# Designing a minibinder against Golgi-associated plant pathogenesis-related protein 1

The binder covers a surface of Golgi-associated plant pathogenesis-related protein 1 made mostly of loops, along with a short stretch of strand and parts of helices. All structures and binding outcomes here are computed, and none is measured.

Target sequence: MGKSASKQFNNEVLKTHNEYRQQHGVPPLKLCKKLNQEAQQYSEALASTRILKHSPESSRGQCGENLAWASYDQTGKEVSDRWYKEIENYNFQQPGFTSGTGHFTAMVWKNTKKMGVGKASASDGSSFVVARYFPAGNVVNQGFFEENVLPPKK

Starting binder, 68 residues: MKKIEFKNLKESDISVEKVKEEFLKNAKNIEFSEEGLNLAIIVDGKLVMLSTEVSDEGIVVYFPVVEQ

The two are predicted to dock like this:
Amino acid sequence: MGKSASKQFNNEVLKTHNEYRQQHGVPPLKLCKKLNQEAQQYSEALASTRILKHSPESSRGQCGENLAWASYDQTGKEVSDRWYKEIENYNFQQPGFTSGTGHFTAMVWKNTKKMGVGKASASDGSSFVVARYFPAGNVVNQGFFEENVLPPKK
Amino acid sequence: MKKIEFKNLKESDISVEKVKEEFLKNAKNIEFSEEGLNLAIIVDGKLVMLSTEVSDEGIVVYFPVVEQ
Repeated sequence: MGKSASKQFNNEVLKTHNEYRQQHGVPPLKLCKKLNQEAQQYSEALASTRILKHSPESSRGQCGENLAWASYDQTGKEVSDRWYKEIENYNFQQPGFTSGTGHFTAMVWKNTKKMGVGKASASDGSSFVVARYFPAGNVVNQGFFEENVLPPKK
Repeated sequence: MKKIEFKNLKESDISVEKVKEEFLKNAKNIEFSEEGLNLAIIVDGKLVMLSTEVSDEGIVVYFPVVEQ
């Protein structure tokens, strides 16, 4: 039942991610059923507590994770656009991790191959979105951001 | 600005001090203002997933689990 709506949401997230990735000259992601299932399960946990925190399973699974919250039901495009907007804070002349860029860099990480995404609503109408990425991005060691977060094509 | 703490949620053979040292070498602006972010770092050839918790008092960076 909710799977039909979730499928449309997941496809919209993937499409928007891959449009941005194409602008950065990196290969497209593929949806992964296991990552979708895990992301969906965690989004339901977040909706039950209404506390936005990174999951232990993401850390143990060696996957990257983006989270989002809104007081209303979110579309896949608007969540993806909100994460991508952090490009405005990213300095391509000094690649590396900086505050307010981590959602963007996770989205466009060159070496990430697949993703999953889930969304759950809380009883007050708010929504929680979880995206997971494999292999994990945002590896902070020297050189990794430079190699994986490419500037956009003109 | 904000203080940054590093915590291991589960005992591991990777020290908090070593993770902090490696992280600080590679991150110039450590002020975290976003939620829902995981980072990763390689320490002694092992990939360690980091997560963050942001509060009024500062930022806590966790590396919660290393597989046995």

Each round makes substitutions in the reference, the best design so far, and is judged against it.

## Round 1: Ala40Ile

Problem: Would Ala40Ile be a predicted step backward for this binder?

Solution: Yes, modelled binding worsens. In the binder's second strand, Ala40 pairs backbone to backbone with target Asn138 and Val140 and touches Val139. With isoleucine, no reliable pose emerges. A branched side chain may be too bulky where the backbones meet so closely. The starting design remains the reference.

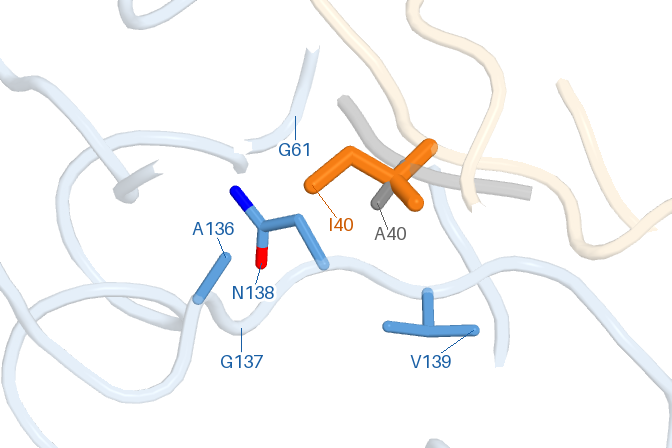
Ala40Ile near target Asn138 and Val139, with the old side chain gray, the new one orange and target residues blue. Throughout, dashed lines are the polar contacts of just the one model drawn; the text counts only contacts that most of the models share.

## Round 2: Glu31His

Problem: Glu31His: keep or toss, going by predicted binding?

Solution: Toss; predicted binding worsens. The binder's loop residue Glu31 hydrogen-bonds through its backbone to target Ser99, whereas the histidine variant cannot be placed with confidence. Histidine offers the same backbone groups, so the contacts do not explain the decline.

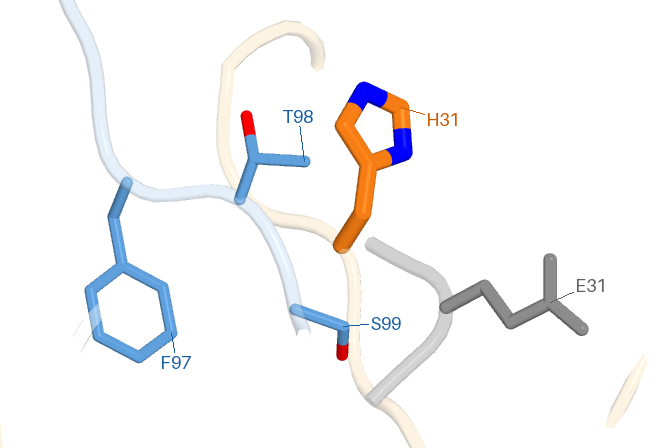
Glu31His beside target Phe97, Thr98 and Ser99.

## Round 3: Ile41Leu

Problem: If you tried Ile41Leu, what outcome for modelled binding would you anticipate?

Solution: Essentially no change. Both side chains rest against target Val140 from the binder's second strand. These equally sized, nonpolar residues seem to serve that contact alike, and Ile41 stays.

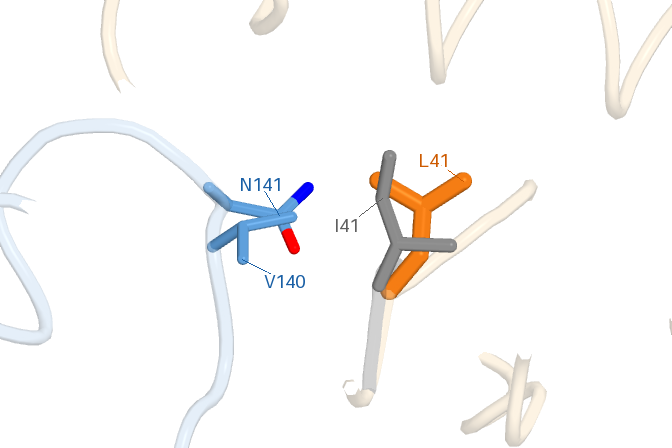
Ile41Leu beside target Val140 and Asn141.

## Round 4: Asn38Leu

Problem: What consequence does Asn38Leu have for predicted binding?

Solution: Almost none. The binder's loop residue Asn38 lies against target His54 and Glu65. Leucine keeps both contacts and adds target Gly64, suggesting that a polar side chain is not essential here. The reference is unchanged.

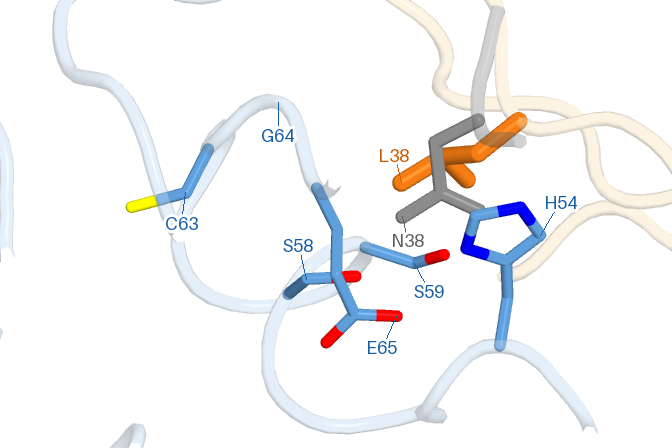
Asn38Leu among target His54, Gly64 and Glu65.

## Round 5: Gly36Phe

Problem: Would Gly36Phe set predicted binding back?

Solution: No, it is more like standing still. Gly36, in a binder loop, only grazes target His54. Phenylalanine leans on target Leu52 and His54, and its backbone hydrogen-bonds to His54. However, binder Glu35 now lies near target Glu86, and repulsion between them may offset the added contact. Gly36 stays.

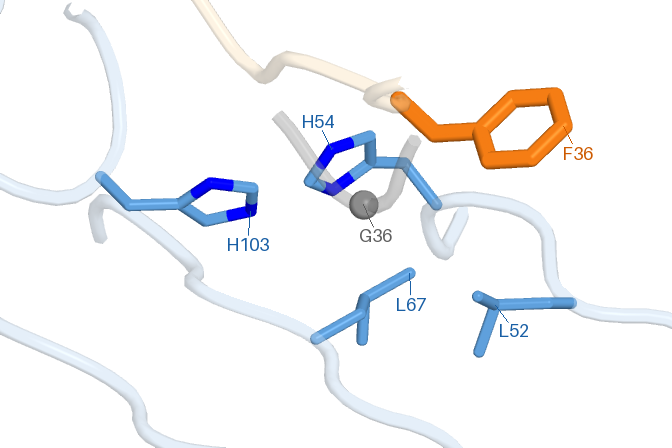
Gly36Phe near target Leu52, His54, Leu67 and His103.

## Round 6: Gly36Glu

Problem: Gly36Glu: keep or toss, as far as computed binding goes?

Solution: Either; computed binding is about the same, so the reference stands. Where glycine hardly reaches the target, glutamate lies along target Lys53 and hydrogen-bonds to the backbone of His54. Meanwhile, binder Asn38 loses contact with target Glu65. Position 36 appears to accept very different side chains without profiting from them.

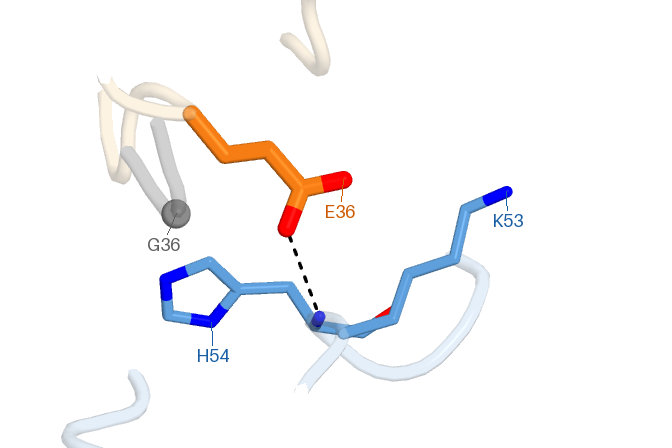
Gly36Glu near target Lys53 and His54, with the old binder overlaid on the new pose.

## Round 7: Leu39Lys

Problem: What would you anticipate for predicted binding after Leu39Lys?

Solution: A decline. From the binder's second strand, Leu39 nestles against target Phe97 and Val140. The lysine variant has no dependable pose, probably because burying a charge against these nonpolar side chains is costly. Leu39 stays.

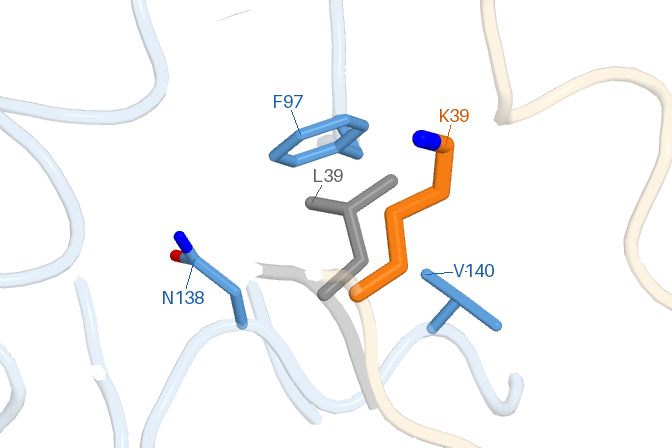
Leu39Lys near target Phe97, Asn138 and Val140.

## Round 8: Glu31Asp

Problem: What does Glu31Asp do to modelled binding?

Solution: Modelled binding becomes stronger, and this design becomes the reference. Aspartate keeps both the negative charge and the loop's backbone hydrogen bond to target Ser99. The side chain is shorter, but nothing in the contacts accounts for the gain.

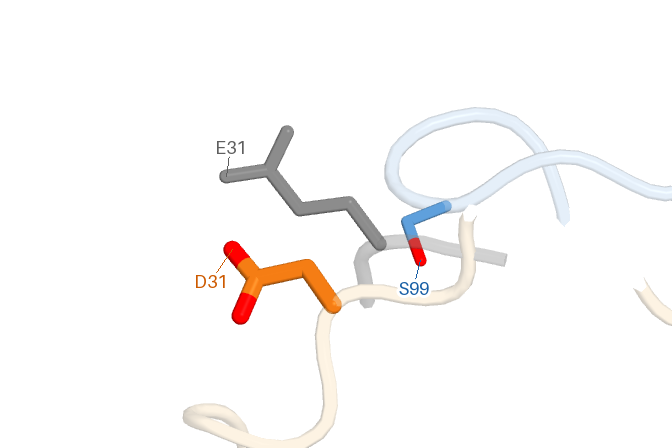
Glu31Asp beside target Ser99.

## Round 9: Pro64Trp

Problem: Would Pro64Trp be a step backward for predicted binding?

Solution: No, a step forward, and Trp64 joins the reference. Pro64, in the binder's fourth strand, has no consistent target contact in the previous reference. Tryptophan lies against target Glu57 and Arg60 and hydrogen-bonds to the backbone of Gly61. Its broad ring and donor nitrogen plausibly suit this polar loop.

Other contacts shift too. Binder Asn26 bonds to the backbone of target Gln142, and binder Glu34 reaches target Ser99 and Gly100, while binder Glu35 lets go of target Leu67 and His103.

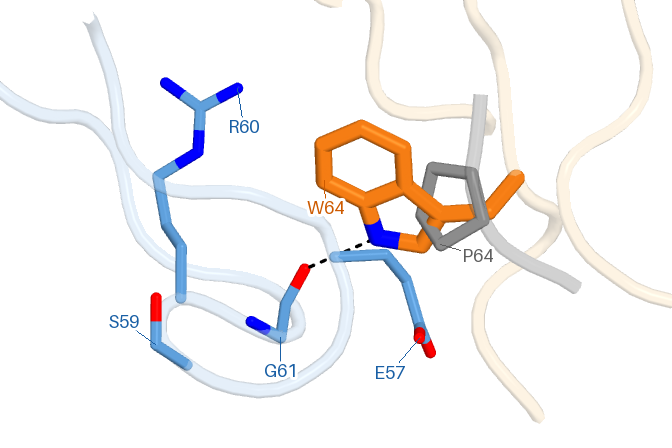
Pro64Trp beside target Glu57, Arg60 and Gly61.

## Round 10: Asn26Leu/Asn38Tyr

Problem: Asn26Leu/Asn38Tyr: keep or toss, judging by modelled binding?

Solution: Either; modelled binding hardly moves, and the reference stands. In the binder's helix, Leu26 retains contact with target Val140 but gives up asparagine's contact with Asn141 and its bond to the Gln142 backbone.

In the binder's loop, Tyr38 still touches target His54, now also lies against Gly64 and Glu65, and trades hydrogen bonds to Arg60 and the Glu65 backbone for a bond to the Cys63 backbone. Binder Leu9 also meets target Glu57. Gains and losses may cancel, but the substitutions' effects cannot be separated.

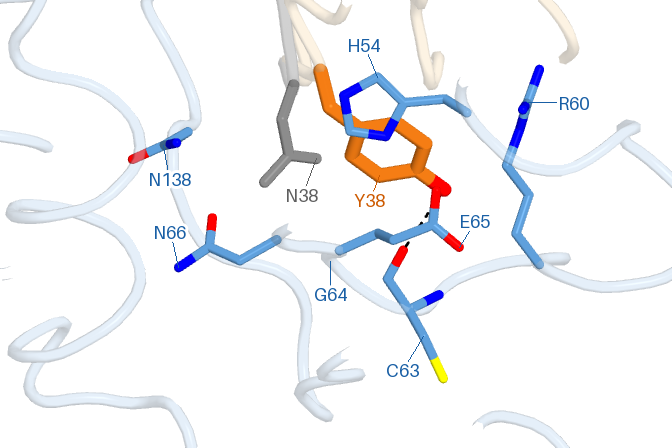
Asn38Tyr among target His54, Arg60, Cys63, Gly64 and Glu65.

## Round 11: Asn26Ile/Ile41Val

Problem: If you tried Asn26Ile/Ile41Val, what would you expect of computed binding?

Solution: An improvement, and both substitutions carry forward. Binder Ile26 touches target Val140 while dropping asparagine's contacts with Asn141 and Gln142. Binder Val41 meets Val140 as isoleucine does. Nearby, binder Asn29 gains hydrogen bonds to the backbones of target Phe97 and Ser99. The pair may let the helix settle better against that loop, although neither substitution can be credited alone.

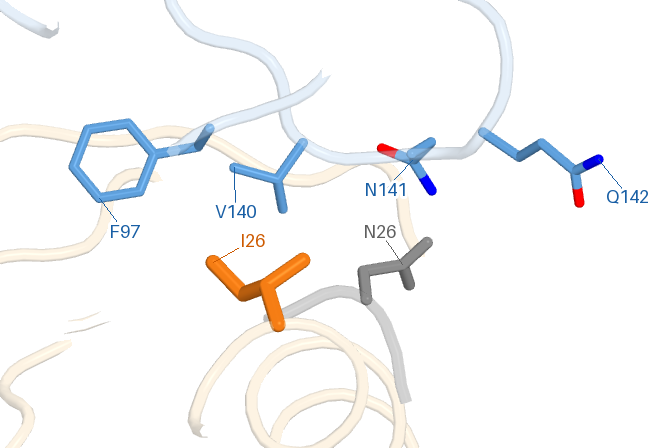
Asn26Ile near target Phe97, Val140, Asn141 and Gln142.

## Round 12: Asn29Arg

Problem: What consequence does Asn29Arg have for predicted binding?

Solution: Little or none, so Asn29 stays. This position in the binder's helix keeps its backbone pairing with target Ser99. Arginine replaces asparagine's hydrogen bond to the target Phe97 backbone with packing against that residue, apparently an even exchange.

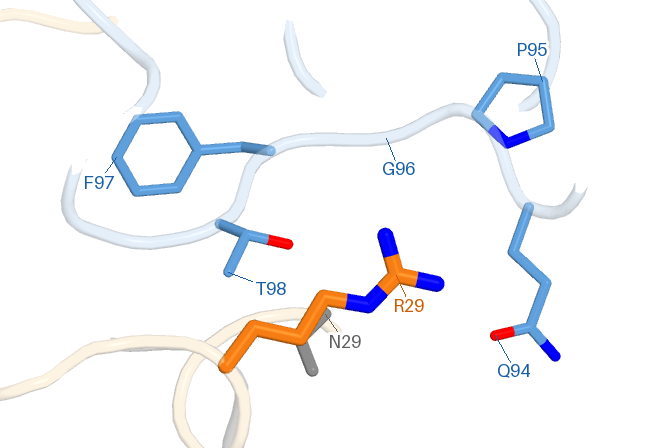
Asn29Arg near target Gly96, Phe97 and Thr98.

## Round 13: Asp31Arg

Problem: Would Asp31Arg be a setback for modelled binding?

Solution: No, it is an advance, and Arg31 enters the reference. Arginine preserves the backbone hydrogen bond to target Ser99 and also rests against that residue. Binder Glu35 now pairs backbones with target His54, while binder Gly36 loses its bond to His54 and binder Glu34 releases target Ser99 and Gly100.

The rearranged loop may fit better. Charge alone is an unlikely explanation, since both aspartate and arginine outperform glutamate here in the predictions, while histidine does worse.

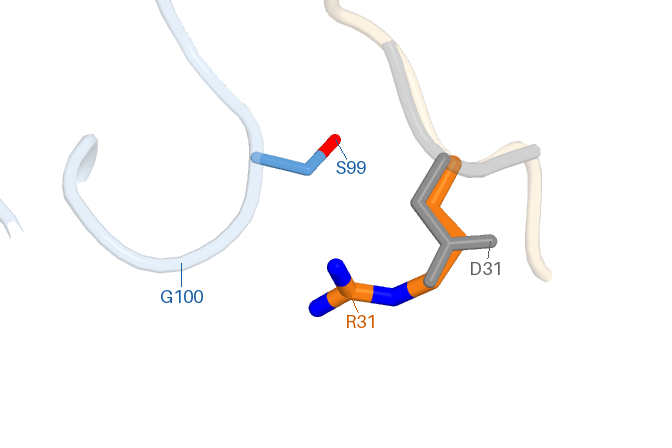
Asp31Arg beside target Ser99 and Gly100.

## Round 14: Ile42Trp

Problem: Ile42Trp: keep or toss, in terms of predicted binding?

Solution: Either; predicted binding is essentially unaffected, and Ile42 stays. Both residues, in the binder's second strand, touch target Phe144 and hydrogen-bond through their backbone to Asn141. Tryptophan shifts its packing from target Val139 to Asn141, and binder Glu53 adds packing against target Lys53. There seems to be room for the ring but no reward for it.

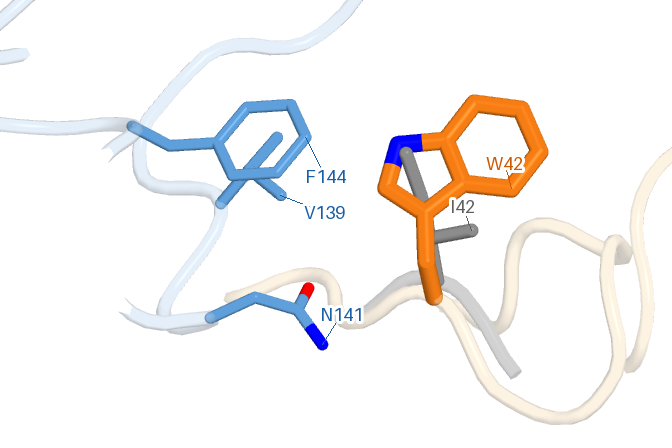
Ile42Trp among target Val139, Asn141 and Phe144.

## Round 15: Leu50Glu

Problem: What outcome for computed binding would you anticipate from Leu50Glu?

Solution: A steep decline, so Leu50 stays. This residue in the binder's third strand only brushes target Arg60, yet the glutamate variant yields no trustworthy pose. So slight a contact cannot explain the loss. Leucine may instead support the binder's own core, where a charge would be disruptive.

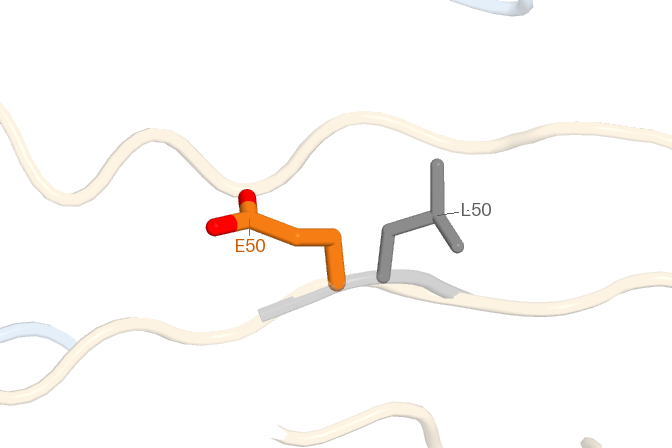
Leu50Glu, with no target residue close enough to be drawn.

## Round 16: Glu53Val

Problem: How does Glu53Val affect predicted binding?

Solution: It makes little difference, and the reference stands. Glu53, in the binder's third strand, forms a salt bridge with target Lys53, whereas valine makes no lasting target contact. Binder Glu35 gains hydrogen bonds to target His54 and His103 and contact with Leu67. These may compensate, or the salt bridge may simply contribute little.

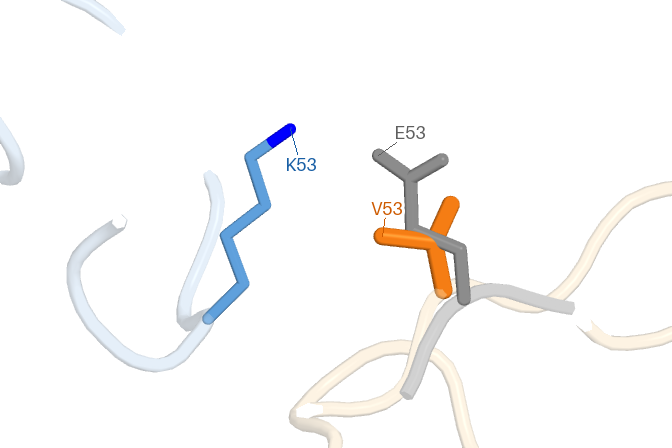
Glu53Val near target Lys53.

## What this target wants from a binder

The best design comes from round 13 and carries Asn26Ile/Glu31Arg/Ile41Val/Pro64Trp. Its predicted binding is far better than that of the start, and its interface is modelled with confidence.

Final sequence: MKKIEFKNLKESDISVEKVKEEFLKIAKNIRFSEEGLNLAVIVDGKLVMLSTEVSDEGIVVYFWVVEQ

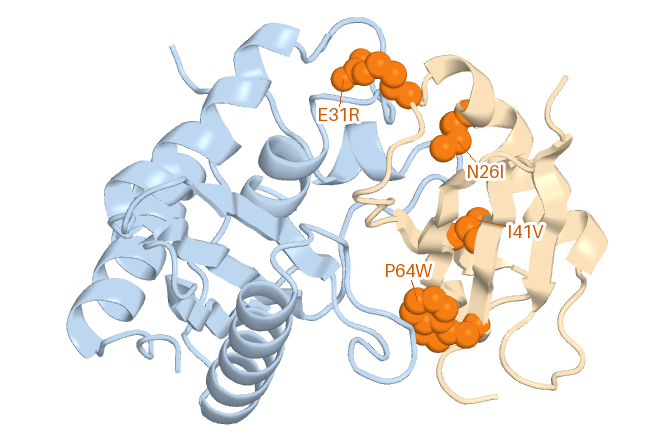
The final complex, with the target pale blue, the binder pale orange and side chains that differ from the start as orange spheres.

The predictions favor a binder strand, residues 39 to 42, running along target Asn138 to Asn141 and held by backbone hydrogen bonds. They favor a small residue at binder position 40, with nonpolar neighbors: Leu39 against target Phe97 and Val140, Val41 against Val140, and Ile42 against Val139 and Phe144. Binder Ile26, introduced together with Val41, also covers Phe97 and Val140.

On either side, the models favor backbone bonds from binder positions 29 and 31 to target Ser99, with arginine the best residue tried at 31, and tryptophan at binder position 64 against target Glu57, Arg60 and Gly61. Binder positions 29, 36, 38, 42 and 53 tolerate the alternatives tried without predicted benefit, so additional contacts alone do not signal a better design.

The predictions argue against branched bulk at binder position 40, histidine at 31, and a charged residue in place of Leu39 or Leu50, even though Leu50 scarcely meets the target.